The nanobody in this story covers a mixed surface on an EVE domain-containing protein from a Candidatus Bathyarchaeota archaeon. It includes a helical face rich in charged residues, strands bearing both polar and hydrophobic side chains, and loops near each end of the chain.

Target sequence: MTSSSPPKNYVLRIVKEEWCQRVFSTKRYFPGVPRRWNPGDMIFLVHKVGKADSLIGYGVIEEFVEKEELPEDERRVCEEMGWRGVIVFNELYKIDPPVPVKDTILSAVEARGKYLHGYPLTDEQVESILRTVKAKVSLKEAR

Starting nanobody: QVQLQESGGGLVQPGGSLRLSCAASGTLFSAFSMGWYRQAPGKERELVASITRLGRAKYAESVEGRFTISRDNVKNTLYLQMNSLKPEDTAMYYCRDNKYGSWGQGTQVTVSS

Co-folded model of the target and the binder:
Amino acid sequence: MTSSSPPKNYVLRIVKEEWCQRVFSTKRYFPGVPRRWNPGDMIFLVHKVGKADSLIGYGVIEEFVEKEELPEDERRVCEEMGWRGVIVFNELYKIDPPVPVKDTILSAVEARGKYLHGYPLTDEQVESILRTVKAKVSLKEAR
Amino acid sequence: QVQLQESGGGLVQPGGSLRLSCAASGTLFSAFSMGWYRQAPGKERELVASITRLGRAKYAESVEGRFTISRDNVKNTLYLQMNSLKPEDTAMYYCRDNKYGSWGQGTQVTVSS
Repeated sequence: MTSSSPPKNYVLRIVKEEWCQRVFSTKRYFPGVPRRWNPGDMIFLVHKVGKADSLIGYGVIEEFVEKEELPEDERRVCEEMGWRGVIVFNELYKIDPPVPVKDTILSAVEARGKYLHGYPLTDEQVESILRTVKAKVSLKEAR
Repeated sequence: QVQLQESGGGLVQPGGSLRLSCAASGTLFSAFSMGWYRQAPGKERELVASITRLGRAKYAESVEGRFTISRDNVKNTLYLQMNSLKPEDTAMYYCRDNKYGSWGQGTQVTVSS
């Protein structure tokens, strides 16, 4: 099989605390960003903790389900919120306590005035971030 | 991108043991789940065991209690300890990473008297 592009890596923000809890309890994230999400893509999850954007987890995408394929109640919520569907993770890890973005190479992204939400990362950048996380905190597997 | 190389297969009598290794090269080996799969002639590949980054393992029913998956994230190596081997364990064994979906070349395990 030669059809798939190499998996990519991204940052995605979570605005509300209740959505953070939902992501880790369900392994599902509802993106608004107009992008093709593919199996094997990696996502770092960022949430503002106090005043600091912080890494709260990372996961690997299993599939993306378009909102038209979701149960009616979820489809309606996606339409109301401007979400395109749902990312389903096949593995997801919680970073606890959260690691401030400023302690990672991502600090330079915000310093240059770029948005973190949807920001693409190279494999080398991912390795750098994970090295920082491993040095500072423990990871916990989401169930 | 990840390169995977299996080793440790061979011919063994029923009841015997083998330890498979999978050497991974690449920058993200220790970040993701990995697994061992096997394929007997004329059959589809099947999952034998998987292990998360944090070491939590899951096993196919047919091998639970006999096989142990483990990983060394410093050496970037995945292992499968196979005990109490049976003829039905005869297959080509492959390792696979969860992010890139890469396969190794496989290592043959043959259990025969």

Numbering runs sequentially along each chain, with no antibody scheme. The nanobody's CDR1 lies across the target's helix around E127 and the strands around E91, CDR2 meets target residues Y93 and L139 to E141, and CDR3 reaches toward the target's P7 and N9.

All structures and binding outcomes here are computational estimates, and none has been measured. Each design mutates the template, meaning the best nanobody so far, and is compared with it.

What happens with K99L in CDR3?

Result: The predicted effect is strongly negative. The template's lysine hydrogen bonds to the target's N9 and the backbone of G40. Leucine's side chain cannot donate hydrogen bonds, which may be why this design has no reliable pose.

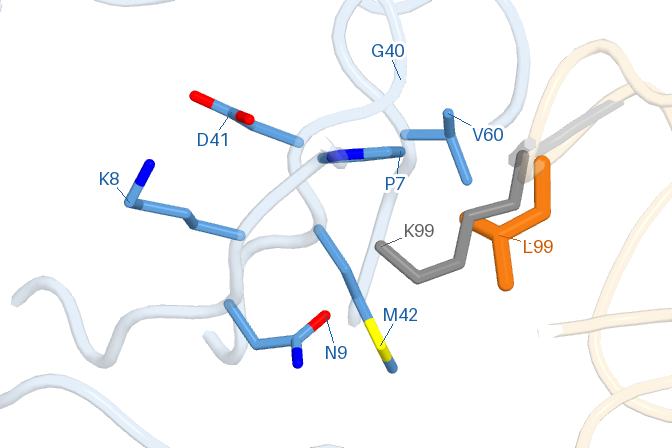
K99L overlaid on the template pose near target N9 and G40, with the old side chain gray, the new one orange and target residues blue. Each close-up shows one of several predicted models, with close polar atoms joined by dashes; the description keeps to bonds found in a majority of the models.

How does L54G in CDR2 fare?

Result: It has a large negative predicted effect. The leucine rests against the target's Y93, L139, K140 and E141. Glycine leaves no side chain to fill that space, and the model cannot place the binder with confidence.

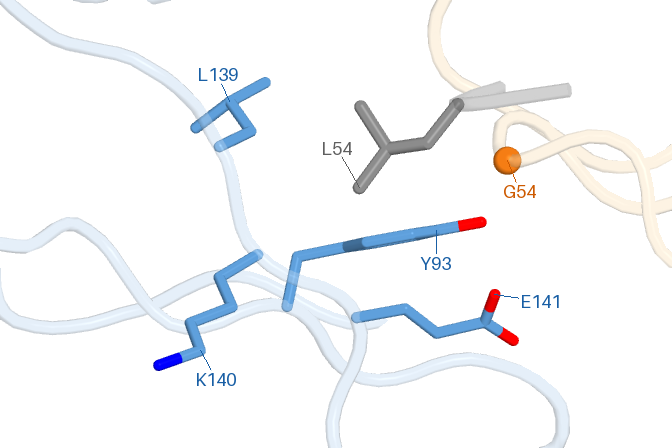
L54G beside target Y93, L139, K140 and E141.

What about L28I in CDR1 together with K99R?

Result: The predicted effect is negative, and the pose becomes uncertain. Isoleucine changes the shape that fits against the target's D123, V126 and E127, while arginine keeps the charge at 99 but enlarges the hydrogen-bonding tip. Either could be responsible.

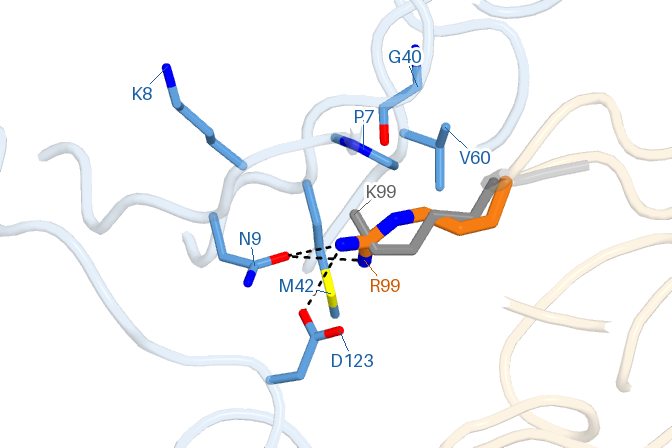
K99R near target N9, G40 and D123.

What does Y100Q do in CDR3?

Result: Its predicted effect is strongly negative, with no dependable pose. Tyrosine both leans on the target's P7 and hydrogen bonds to its D123. Glutamine can form hydrogen bonds, but probably lacks the reach and flat ring to do both jobs.

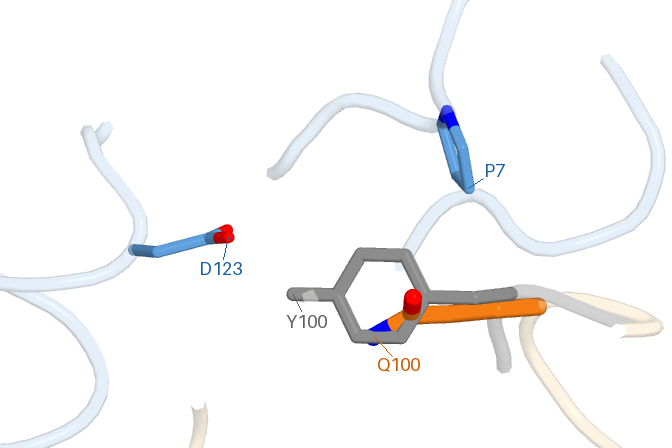
Y100Q overlaid on the template pose, with target P7 and D123.

How do F32Y in CDR1 and R53K in CDR2 work out?

Result: Together they have a large negative predicted effect. F32 sits against the target's M42, V60 and E91, where an added hydroxyl might be hard to accommodate. R53 touches the target's Y93 and L139. Without a trustworthy pose, the two mutations cannot be disentangled.

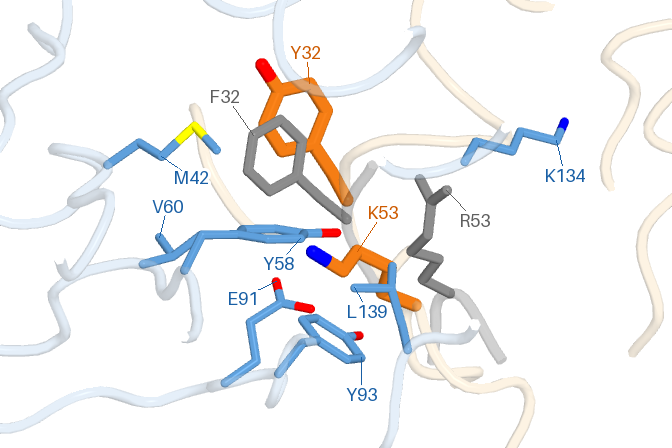
F32Y and R53K overlaid on the template pose, near target M42, V60, E91 and Y93.

And R53K paired with S33G in CDR1?

Result: The predicted effect is strongly negative, and the binder's placement is unclear. S33 hydrogen bonds to the target's E91 through both backbone and side chain. Glycine removes the hydroxyl and may loosen the loop, though R53K could also contribute.

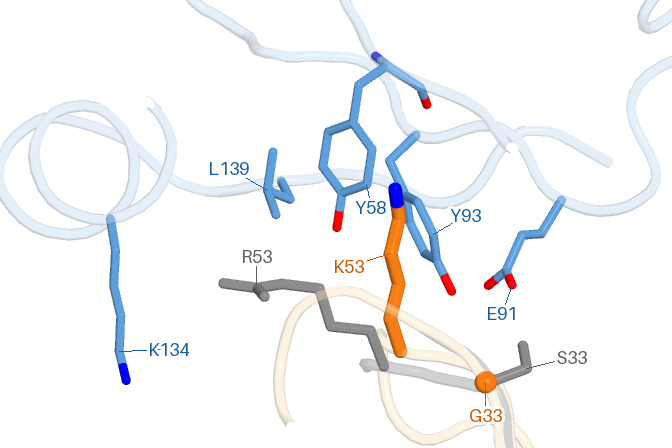
S33G and R53K overlaid on the template pose, near target E91 and Y93.

What follows from L28M with L54V?

Result: A large negative effect is predicted, with no settled pose. Both positions stay hydrophobic, but methionine is more flexible against the target's helix and valine reaches less far toward its Y93 and L139. Hydrophobicity alone seems insufficient at one or both sites.

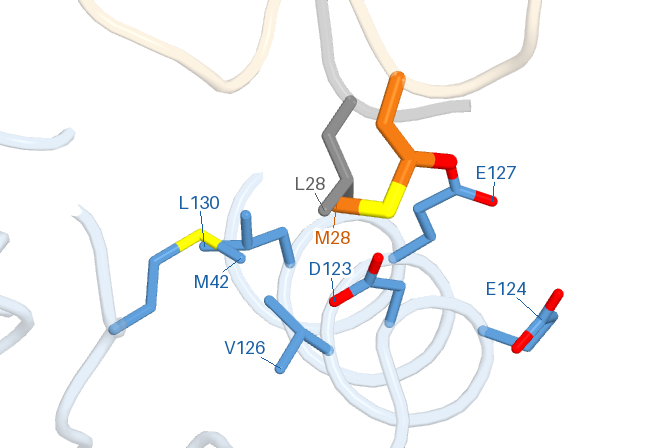
L28M beside target D123, V126 and E127.

How does L54W compare with the template?

Result: The predicted effect is strongly negative, and no convincing pose emerges. Tryptophan may be too bulky for leucine's place by the target's Y93 and L139. Since glycine also fares badly, this site appears to need a medium-sized side chain.

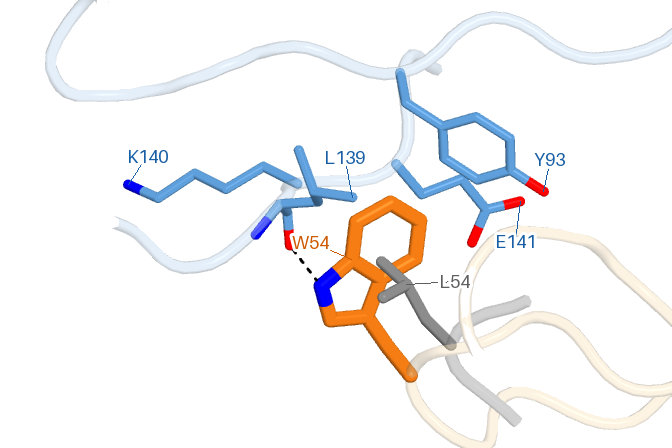
L54W beside target Y93, L139, K140 and E141.

What comes of T27K and M34V in CDR1?

Result: The predicted effect is positive. Threonine only grazes the target's D123 and E127, whereas lysine lies against E127, plausibly helped by this acidic patch. Position 34 makes no consistent target contact before or after, and the binder's N98 loses its hydrogen bond to the target's N90. Neither mutation is tested alone, and both join the template.

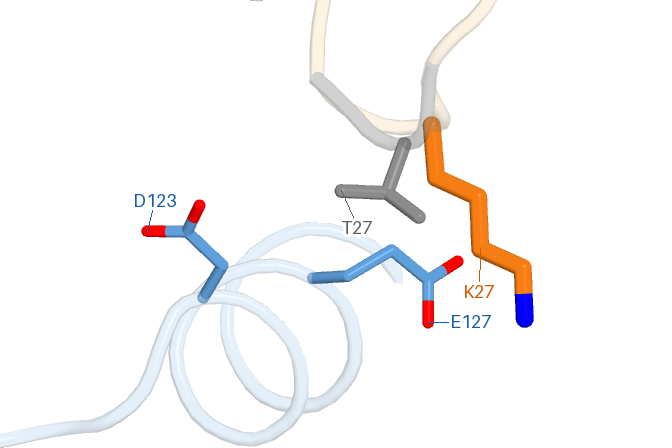
T27K beside target D123 and E127.

What happens when R53Q is combined with Y100Q?

Result: The predicted effect is strongly negative, leaving the pose in doubt. The pair replaces an arginine that now hydrogen bonds to the target's Y58 and the tyrosine spanning its P7 and D123. Y100Q was already damaging alone, so this says little about R53Q.

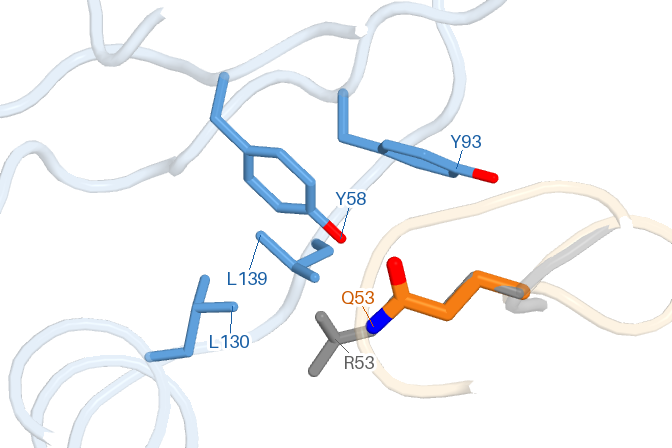
R53Q overlaid on the template pose, near target Y58, Y93 and L139.

What does R53A do?

Result: A large positive effect is predicted. Alanine gives up the hydrogen bond to the target's Y58 and the contact with L139, but keeps the backbone hydrogen bond and packing with Y93. Lost contacts do not explain a gain; perhaps a long, charged side chain is costly in this largely hydrophobic spot. R53A enters the template.

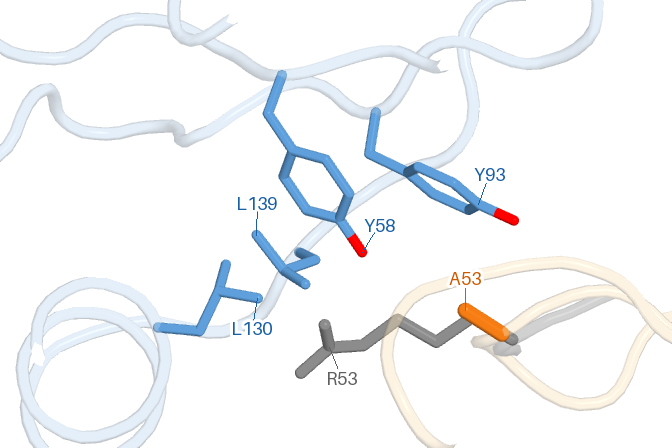
R53A near target Y58, Y93, L130 and L139.

How about R56N in CDR2?

Result: The predicted effect is essentially neutral. Arginine forms a salt bridge with the target's E141 but also lies near its positively charged R143. Asparagine hydrogen bonds to E141 and stays in contact with it, so losing an attraction and a repulsion may even out. The template keeps R56.

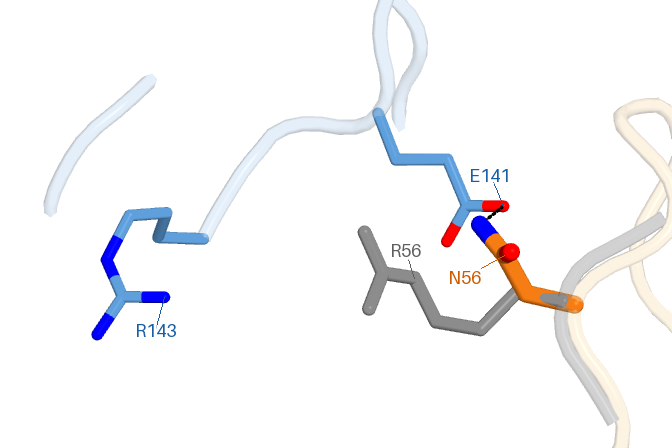
R56N beside target E141 and R143.

What is the effect of L28V with R56D?

Result: It is predicted to be strongly negative, with no reliable pose. Valine shortens the side chain facing the target's helix, and aspartate puts a negative charge where arginine paired with the target's E141. Repulsion is plausible, but either mutation could be at fault.

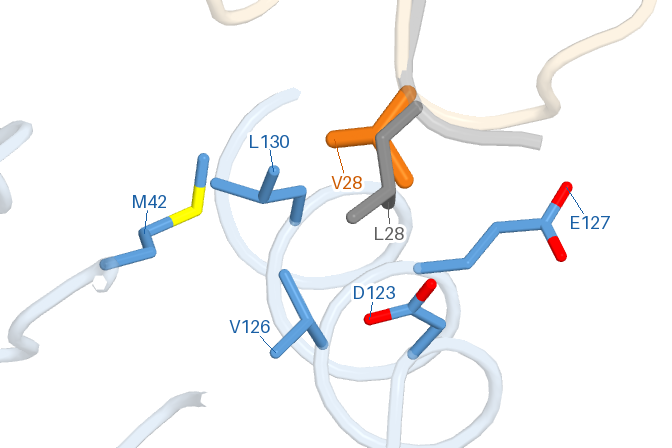
L28V overlaid on the template pose, near target D123, V126 and E127.

How does S30F in CDR1 perform alongside R56N?

Result: Here the predicted effect is positive. Serine's hydrogen bond to the target's K134 gives way to a ring lying along its E127, L130, R131 and K134. Even these charged residues offer hydrocarbon stems to pack against. N56 again hydrogen bonds to the target's E141, and since R56N alone was neutral, S30F probably supplies the gain. Both are carried forward.

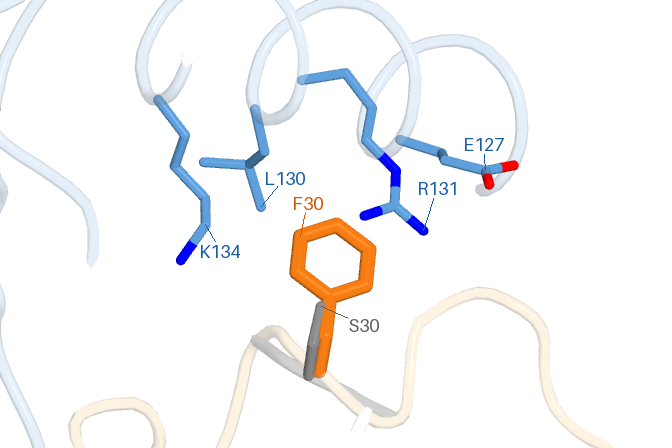
S30F beside target E127, L130, R131 and K134.

What does L28Y bring?

Result: Its predicted effect is strongly negative. Tyrosine keeps contact with the target's V126 and E127 but trades D123 for L130. The binder's F32 gains contact with the target's M42, while its F30 loses E127, R131 and K134 on the helix. The larger ring seems to displace its neighbor.

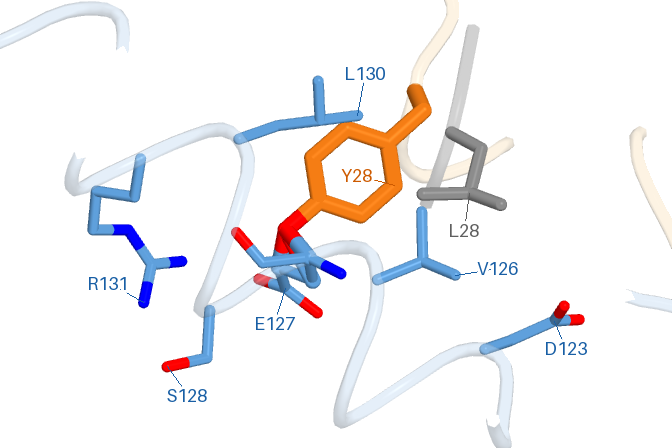
L28Y near target D123, V126, E127 and L130.

What if K27T and F30S restore the starting residues at those positions?

Result: The predicted effect is negative. Lysine touches the target's E124 and E127, threonine only E127, and serine merely brushes K134 where phenylalanine covered the helix. This supports the value of K27 and F30 as a pair, and both stay.

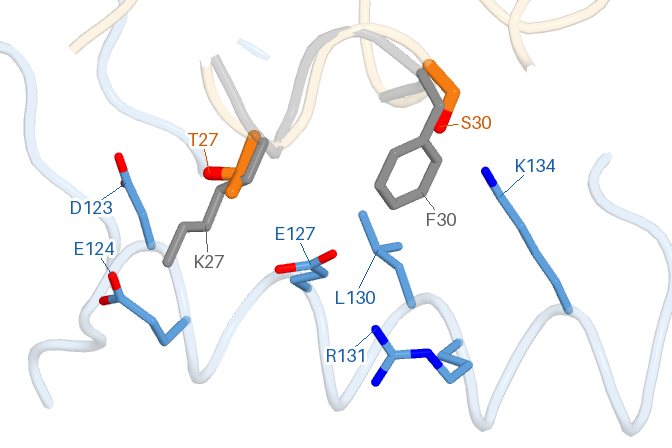
K27T and F30S near target E124, E127, R131 and K134.

How do K99S and Y100F fare together?

Result: A large negative effect is predicted, and the pose is unresolved. Serine is probably too short for lysine's hydrogen bonds to the target's N9 and the backbones of K8 and G40. Phenylalanine keeps a ring but lacks the hydroxyl for the target's D123. Either loss could matter.

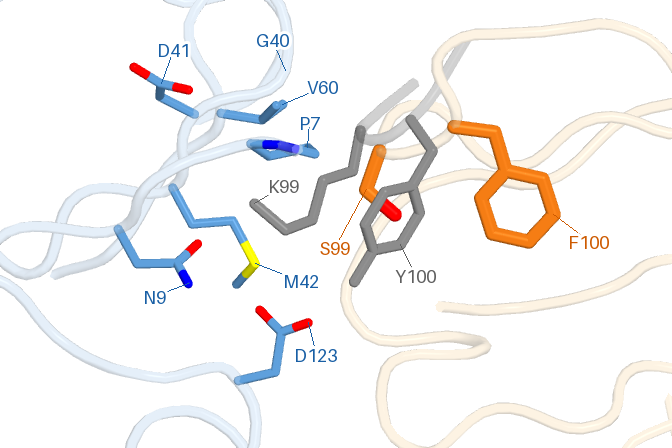
K99S and Y100F near target P7, N9, G40 and D123.

What happens with Y100P?

Result: The predicted effect is strongly negative, with no credible pose. Proline removes the aromatic ring against the target's P7 and the hydroxyl that bonds to its D123, and may also distort CDR3.

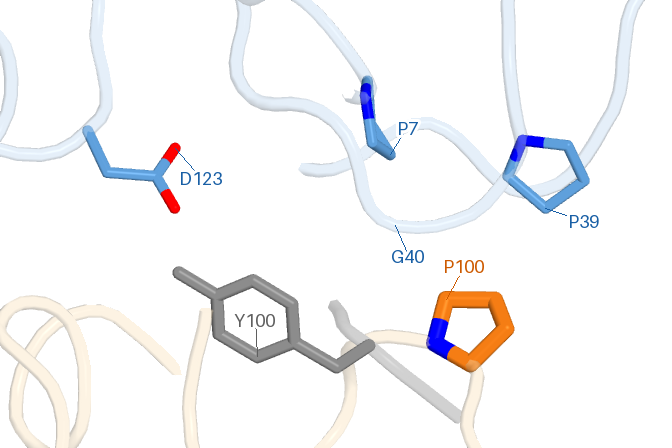
Y100P near target P7, P39, G40 and D123.

The best design overall carries T27K, S30F, M34V, R53A and R56N. Its interface is modelled with confidence, and its predicted improvement over the starting nanobody is large.

Final nanobody: QVQLQESGGGLVQPGGSLRLSCAASGKLFFAFSVGWYRQAPGKERELVASITALGNAKYAESVEGRFTISRDNVKNTLYLQMNSLKPEDTAMYYCRDNKYGSWGQGTQVTVSS

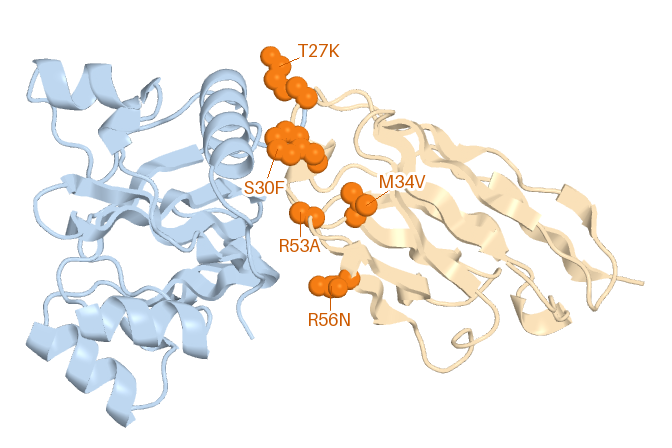
The final complex, with the target pale blue, the binder pale orange and side chains that differ from the start as orange spheres.

So what does this target want from a binder? Along its helix, the predictions favor leucine at binder position 28 and phenylalanine at 30, with lysine at 27 beside the acidic residues, although that lysine is never tested alone. On the strands, the modelled interface retains hydrogen bonds from the binder's A31 backbone to target Y58, and from its S33 and N98 to target E91.

In CDR2, the predictions favor a small alanine at 53 and a medium-sized leucine at 54 against the target's Y93. The target's E141 takes a hydrogen bond from binder T52 and accepts either arginine or asparagine at 56. In CDR3, they favor lysine at 99 as a long hydrogen-bond donor, and tyrosine at 100 for both its ring and its hydroxyl.

The changes they argue against are a bulky ring at 28, a much smaller or larger residue at 54, and loss of the CDR3 lysine or tyrosine. An acidic residue at 56 and glycine at 33 are also suspect, though each appears only alongside another mutation.